The target is a polymerase nucleotidyl transferase domain-containing protein: MKTGKLNKEFEKEIKKINEQIKEKYEPDKIILFGSSARGMITENSDIDMLIIKDTDKKRNERFREVRALVRDLKRRIPFSPLVYTPAEIEKRVNLGDFFVKEILKEGKVLYER

The starting binder is a nanobody, numbered sequentially rather than by an antibody scheme: QVQLVESGGGLVQAGGSLRLSCAASGRTSGIIAMGWFRQAPGKERESVAAIWPLVGNTHYADSVKGRFTISRDNSKNTVYLQMNSLKPEDTAVYYCAAIDILRGKANLEYNYWGQGTQVTVSS

Predicted structure:
């Protein structure tokens, strides 16, 4: 099993993406979730991030903007951003969205403005 | 940062009413919930009431249902606790608290607290 090498590759890419988003998108908070946050990385794992930003832009615009800001033709690890406002998090928590609740409970905070 | 300031406490006779206020100031854009807690001498702090400001959902402890009402004025970032039919066992320090999703773990726990206001209900 090559988990040590794979983990180092993920950590390197996570740090790179985190710095690009901090500098270029200026979010309020970045939370790593999914297998990378749990330390259960496989060759099929994504880098999953919840990005919280108090913005009036539409969700699909936020998604496209973030993906464009970190685009790297050499990257082999998929990057999966989820971009919510605090108001959207409040709504989803009150609707019983277990996925969002789990991210908040289990996620690893990478950045706080 | 968020700062929470309570007001409206005092001495009141059993059966009376009080209205507590909690004003939030500073960077409040991350607040997704606010609530009231109380602590009587020698007891653990307990939840009294909570509100999610955007959706308006509320929650109450069984011991205060029907007597207490939590409400909000989001234009002023203020929540209120209307306390009616007060009983001596309601005597406590009442604390306002908030969940600010943009600070700390973002884990749906109250992470900002006021300094408390005393409520004393005499017989």
């Amino acid at each position: 099993m090559k988990t040590g090498k794979l983990n180092k590759e993920f950590e390197k890419e996570i740090k790179k993406i985190n710095e690009q988003i901090k500098e270029k998108y200026e979010p309020d908070k970045i939370i790593l979730f999914g297998s990378s946050a749990r330390g259960m990385i496989t060759e099929n794992s994504d880098i999953d991030m919840l990005i919280i930003k108090d913005t009036d832009k539409k969700r699909n615009e936020r998604f496209r903007e973030v993906r464009a800001l970190v685009r790297d033709l050499k990257r082999r690890i998929p990057f999966s951003p989820l971009v919510y406002t605090p108001a959207e998090i409040e709504k989803r928590v009150n609707l019983g969205d277990f996925f969002v609740k789990e991210i908040l409970k289990e996620g690893k905070v990478l950045y706080e403005r | 940062q968020v700062q929470l300031v309570e007001s409206g406490g005092g001495l009141v006779q059993a059966g009376g009413s009080l209205r507590l206020s909690c004003a939030a100031s500073g960077r409040t854009s991350g607040i997704i919930a606010m609530g009231w807690f109380r602590q009587a001498p020698g007891k653990e702090r307990e939840s009294v009431a909570a509100i999610w400001p955007l959706v308006g959902n509320t929650h109450y402890a069984d011991s205060v249902k029907g007597r207490f009402t939590i409400s909000r004025d989001n234009s002023k970032n203020t929540v209120y606790l209307q306390m009616n039919s007060l009983k001596p066992e309601d005597t406590a320090v009442y604390y306002c608290a908030a969940i600010d999703i943009l600070r700390g773990k973002a884990n749906l726990e109250y992470n900002y607290w006021g300094q408390g206001t005393q409520v004393t209900v005499s017989s």

Every structure and binding outcome here comes from computation, not experiment.

The binder's CDR2 loop sits on a target helix, where W52, L54, V55 and N57 cover target A87, E90, K91 and N94. CDR3 reaches the neighbouring strands: L102 packs against target D28, I52 and P86, while G104 hydrogen-bonds through its backbone to target K29 and E112. Binder L108 rests on target V93 and L104. In CDR1, I32 touches target E90 and R27 forms a salt bridge with target D28.

Each candidate changes the best binder so far, called the baseline.

## Candidate 1

Problem: Could I32L/L102M/K105M cost the binder some of its predicted grip?

Solution: Yes, the modelled grip loosens sharply, and the baseline stays. Binder I32 and L102 both packed on the target, whereas binder K105 only grazed it. Leucine and methionine are hydrophobic but differ in shape from the packing residues they replace, which may matter. With no reliable pose, no single change can be blamed.

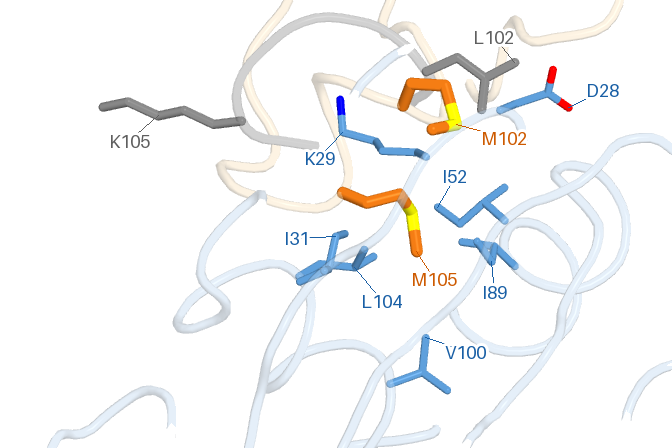
L102M/K105M laid onto the earlier pose near target D28, K29, I52 and L104, with old side chains gray, new ones orange and target residues blue. Dashes in these pictures mark polar contacts in a single prediction; the text goes by what most predictions agree on, which may be fewer bonds.

## Candidate 2

Problem: Might the L54V variant be expected to bind more poorly?

Solution: No; it should bind far better, and it becomes the baseline. Valine keeps leucine's packing on target A87 and K91 and its backbone hydrogen bond to target E90, and now packs on E90 too. The shorter side chain plausibly seats CDR2 more snugly on the helix, although CDR3 gives up packing on target L104 and P86.

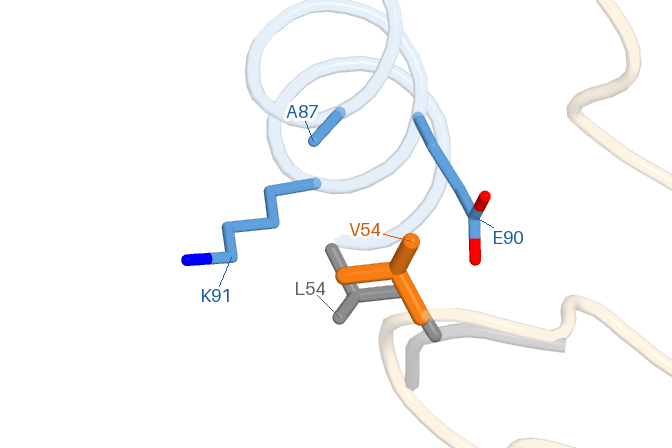
L54V beside target A87, E90 and K91.

## Candidate 3

Problem: Would you expect M34V/A106T/N107G to loosen the modelled hold?

Solution: No, the predicted hold is about the same, so the baseline stays. Binder position 34 has no steady target contact, and 106 only brushes the surface with either side chain. Binder G107 gains a backbone hydrogen bond to target L104, but the set brings no net benefit.

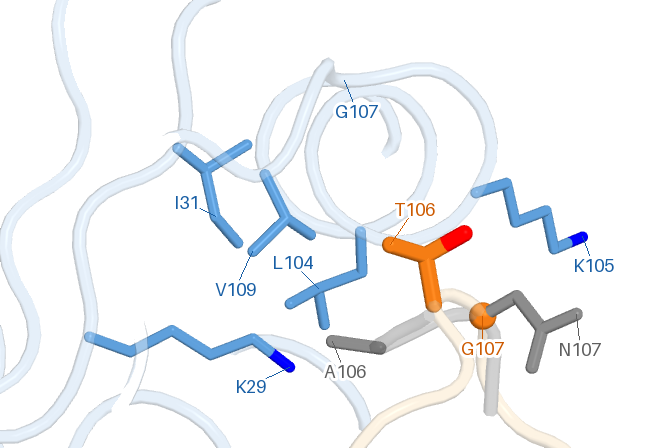
A106T/N107G near target K29, I31, L104 and K105.

## Candidate 4

Problem: Could R103Y/A106Y weaken the computed grip?

Solution: Yes, it weakens greatly in the model, and both changes are dropped. Binder R103 formed a salt bridge with target E112, which neutral tyrosine cannot replace. A ring in place of binder A106 might also crowd the surface around target L104. No dependable pose emerges to separate these explanations.

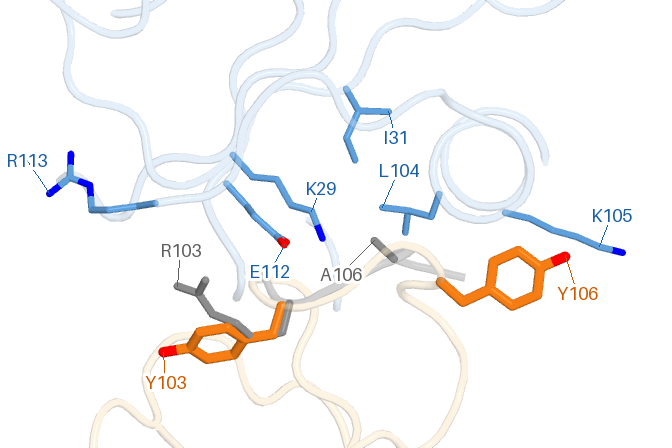
R103Y/A106Y near target K29, L104, E112 and R113.

## Candidate 5

Problem: Might P53W be expected to reduce binding?

Solution: Yes, poorer binding is expected, and the baseline stands. The CDR2 proline hardly touched target E90, while tryptophan, which has a free backbone NH, makes a backbone hydrogen bond to it. Binder W52 trades packing on target N94 for a hydrogen bond, and binder R27 stops packing on target R113. These shifts do not clearly explain the decline.

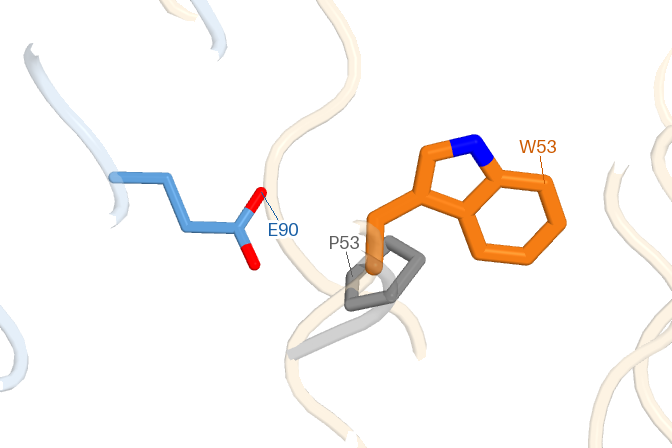
P53W beside target E90.

## Candidate 6

Problem: Would you expect S29L/P53W/A106T to loosen the predicted hold?

Solution: No, the modelled hold tightens, and all three changes enter the baseline. Binder L29 packs on target D54 and P86, where serine scarcely reached P86. Binder T106 packs on target I31 and L104 and bonds backbone to backbone with target K105, and binder W53 again bonds to target E90. Leucine's added nonpolar surface is a tempting explanation, since the other changes did not help earlier, but it is not tested alone.

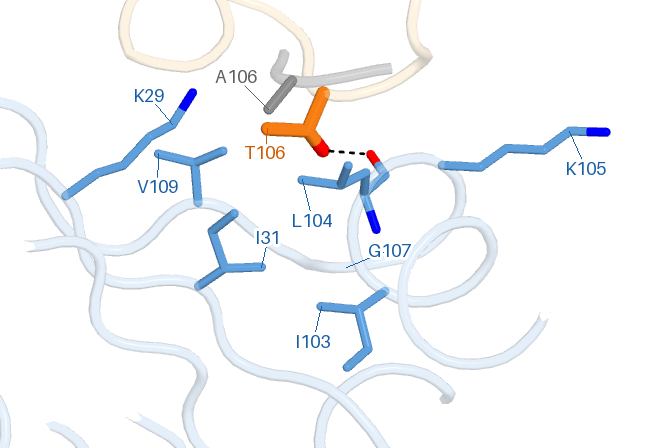
A106T near target I31, L104 and K105.

## Candidate 7

Problem: Could L29S/T106S cost the binder its modelled grip?

Solution: Yes, the predicted grip falls steeply, with no trustworthy pose, and the baseline is kept. Serine lacks both the leucine bulk that covered target D54 and P86 and the threonine methyl group near target I31 and L104. Lost packing at either site or both is a reasonable inference.

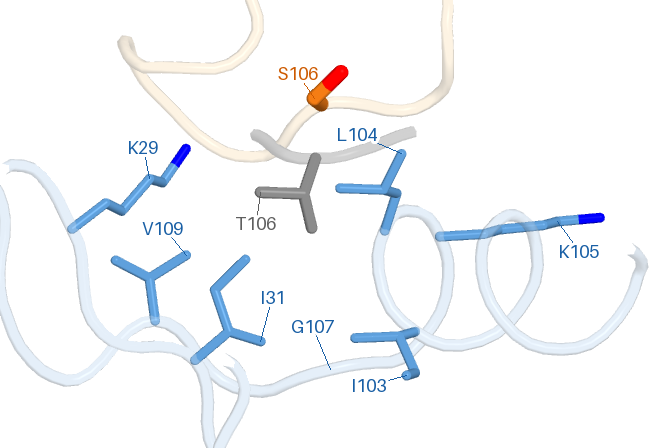
T106S near target I31, L104 and K105.

## Candidate 8

Problem: Might the W53R/V54L variant be expected to bind more poorly?

Solution: Yes, weaker binding is expected, so neither change is kept. Both binder positions retain their backbone hydrogen bonds to target E90, but arginine gains no salt bridge there. Binder L54 adds packing on target A87 while binder V55 loses target K91. This fits the earlier preference for valine at 54, though arginine may contribute.

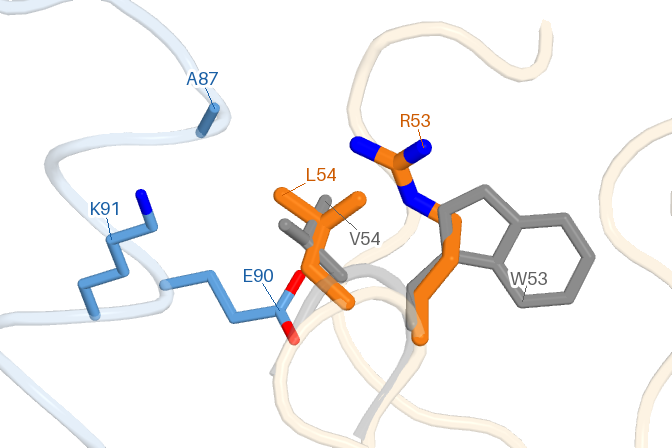
W53R/V54L beside target A87, E90 and K91.

## Candidate 9

Problem: Would you expect M34V to loosen the computed hold?

Solution: No, the predicted hold is essentially unchanged, and the baseline keeps methionine. Neither hydrophobic side chain makes steady contact with the target, so this CDR1 position appears to tolerate the swap.

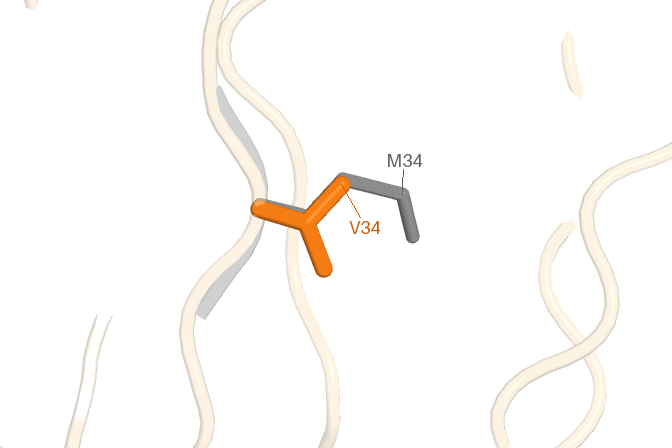
M34V, with no target residue close enough to be drawn.

## Candidate 10

Problem: Could R103Y cost the binder some predicted grip?

Solution: Yes, the modelled grip is much looser, and arginine stays. In this baseline, binder R103 hydrogen-bonds to the backbone of target R113; tyrosine only skims target E112 and R113. Binder R27 also loses its salt bridge to target D28. A long, positive hydrogen-bond donor seems to suit this acidic neighbourhood better than a ring.

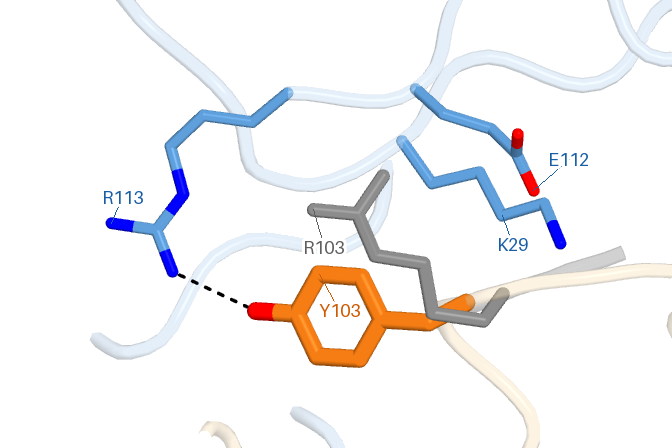
R103Y near target K29, E112 and R113.

## Candidate 11

Problem: Might I31D/V55L/I101P be expected to bind less well?

Solution: Yes, far poorer binding is expected, and the set is discarded. The pose is too uncertain to assign a cause. Aspartate brings a negative charge near target E90, and leucine enlarges binder V55 where it fitted against target E90, K91 and N94. Proline could disturb binder I101's backbone bond to target K29 and its packing on target P86 and I89.

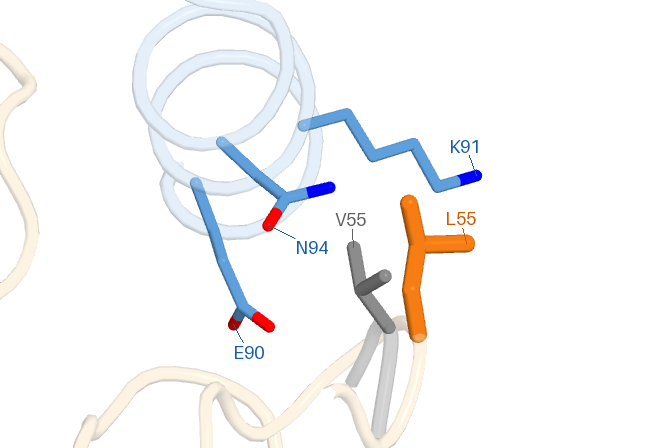
V55L laid onto the earlier pose beside target E90, K91 and N94.

## Candidate 12

Problem: Would you expect G104Y to loosen the modelled hold?

Solution: Yes, it is predicted to loosen markedly, so glycine remains. Binder G104 made backbone hydrogen bonds to target K29 and E112, and tyrosine keeps only the E112 bond. Binder L29 also slips off target P86. Glycine's small size and flexibility probably let CDR3 lie close against the strands.

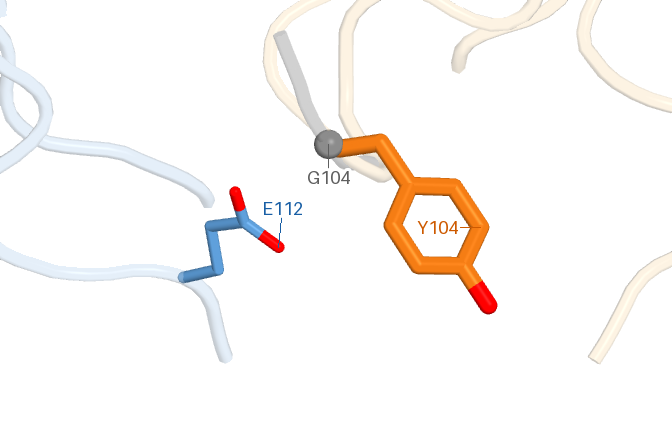
G104Y beside target E112.

## Candidate 13

Problem: Could L102K weaken the predicted grip?

Solution: Yes, the computed grip weakens severely, and leucine is retained. Binder L102 packed on target D28, K29 and I52, while the lysine variant finds no convincing pose. Despite the nearby aspartate, this site seems to need nonpolar packing, and a charge beside target K29 and I52 is probably costly.

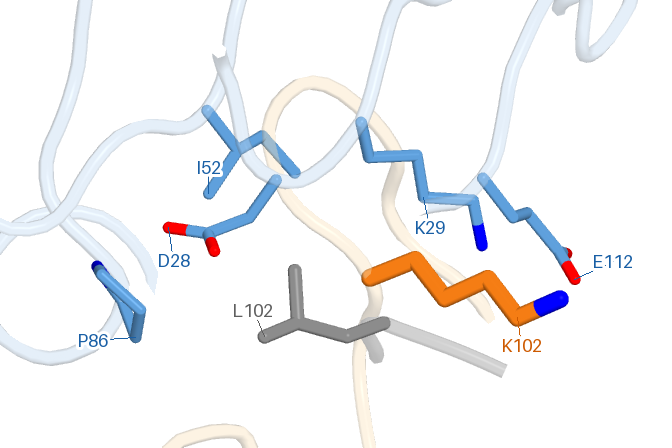
L102K laid onto the earlier pose near target D28, K29 and I52.

## Candidate 14

Problem: Might the A33I/N107G variant be expected to bind more poorly?

Solution: No; it should bind better, and it becomes the baseline. Binder position 33 has no steady target contact before or after, and 107 still only grazes target L104 and K105. Binder W52 even loses its hydrogen bond to target N94. The contacts do not explain the gain, which might arise from altered loop shape.

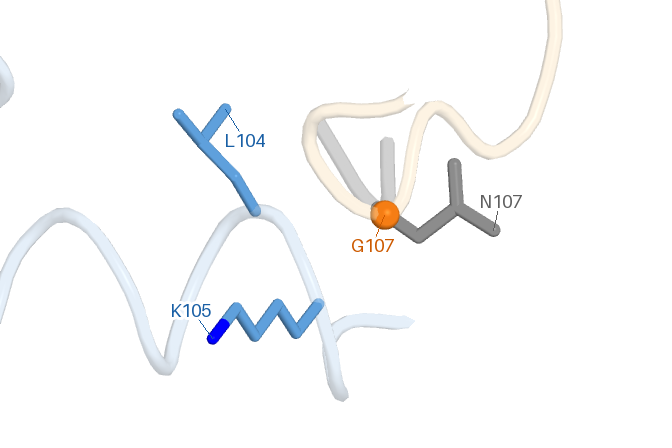
N107G near target L104 and K105.

## Candidate 15

Problem: Would you expect R27E/V55Y/G104Q to loosen the predicted hold?

Solution: Yes, the modelled hold loosens greatly, leaving no credible pose, and the baseline stands. Glutamate removes a like-charge pairing with target R113 but could repel target D28. Tyrosine may crowd the helix at target E90, K91 and N94, and glutamine may strain the backbone bonds to target K29 and E112. Their individual effects are unresolved.

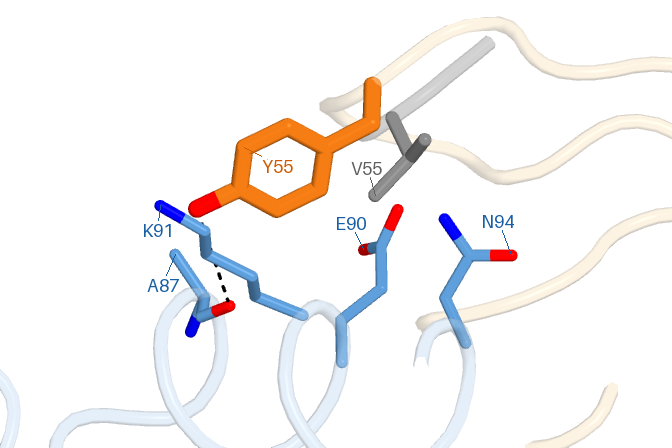
V55Y beside target A87, E90, K91 and N94.

## Candidate 16

Problem: Could I101V/R103Y/L108S cost the binder some computed grip?

Solution: Yes, much of the predicted grip goes, and none of the changes is adopted. Valine shortens the side chain that packed on target I89, and serine strips the nonpolar cover from target V93, K101 and L104. Binder R103 makes only light contact in this baseline, though R103Y fared badly alone. Without a settled pose, each remains a suspect.

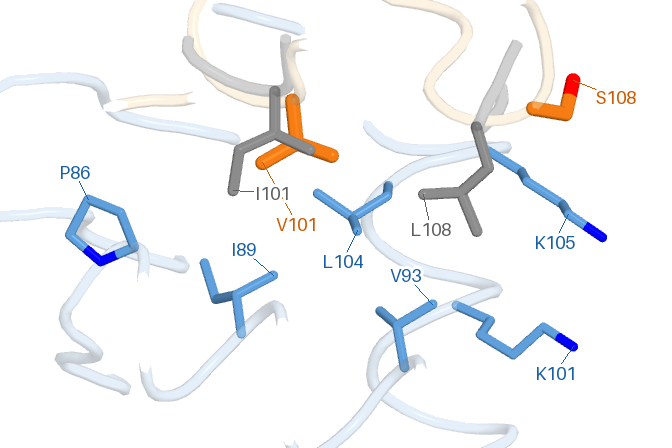
I101V/L108S laid onto the earlier pose near target I89, V93, K101 and L104.

## Candidate 17

Problem: Might L102K be expected to bind more poorly on the current baseline?

Solution: Yes, much poorer binding is again expected, and leucine stays. It still packs on target D28, K29 and I52, and lysine again yields no reliable pose. The repeat supports the inference that this spot prefers a hydrophobic side chain.

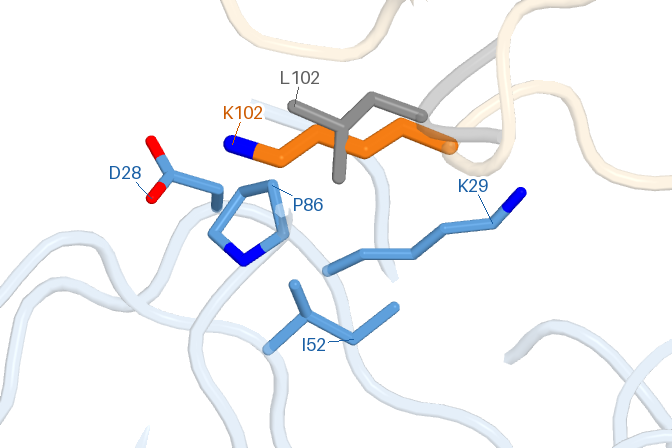
L102K laid onto the earlier pose near target D28, K29, I52 and P86.

## Candidate 18

Problem: Would you expect V54F/V55D/K105G to loosen the modelled hold?

Solution: Yes, a large loss is predicted, and the baseline is unchanged. Both binder valines packed on target E90 and bonded to it through their backbones. Phenylalanine may be too bulky there, and aspartate could repel the glutamate. Binder K105 had little contact, though glycine could make CDR3 floppier. The uncertain pose leaves these ideas unconfirmed.

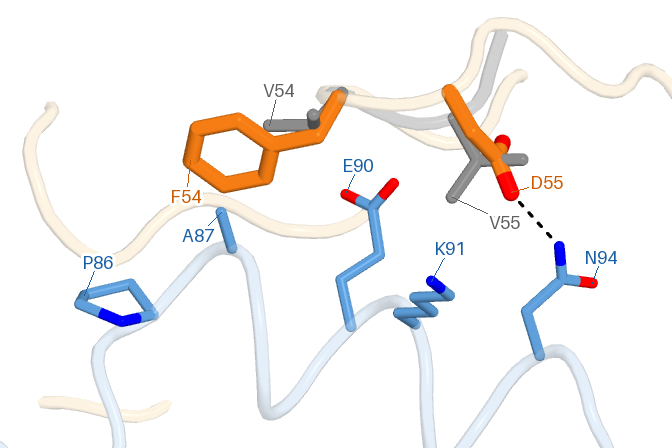
V54F/V55D beside target A87, E90, K91 and N94.

## What the predictions favor

The best design is candidate 14, which carries S29L/A33I/P53W/L54V/A106T/N107G and is predicted to bind far better than the start, with a confidently modelled interface: QVQLVESGGGLVQAGGSLRLSCAASGRTLGIIIMGWFRQAPGKERESVAAIWWVVGNTHYADSVKGRFTISRDNSKNTVYLQMNSLKPEDTAVYYCAAIDILRGKTGLEYNYWGQGTQVTVSS

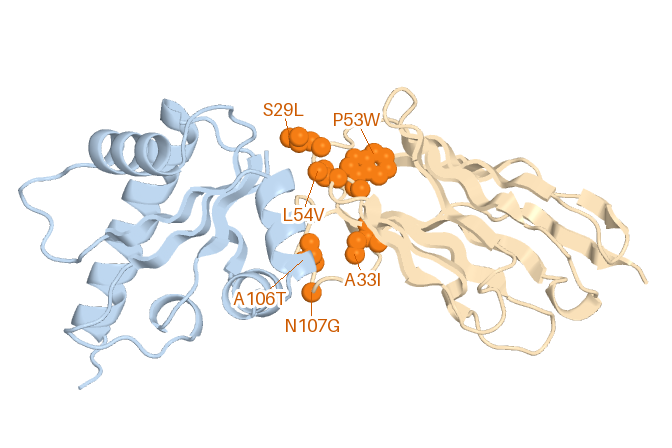
The whole final complex, with the target pale blue, the binder pale orange and side chains that differ from the start as orange spheres.

On the target helix around E90, K91 and N94, the predictions favor compact valines at binder 54 and 55, flanked by W52 and N57, with the CDR2 backbone bonding to target E90. The evidence is clearest at 54, since 55 changes only in combinations.

Along the target strands, they favor hydrophobic leucine at binder 102, arginine at 103 and glycine at 104, where the backbone bonds to target K29 and E112. Nonpolar side chains complete the interface: binder L29 on target D54 and P86, binder I101 on target I89, and binder L108 on target V93, K101 and L104. Binder I33, W53, T106 and G107 are favored only as parts of combinations.

The predictions argue most directly against lysine at binder 102 and tyrosine at 103 or 104. More tentatively, they discourage bulkier or acidic replacements for the CDR2 valines, and serine in place of the side chains that pack on the target.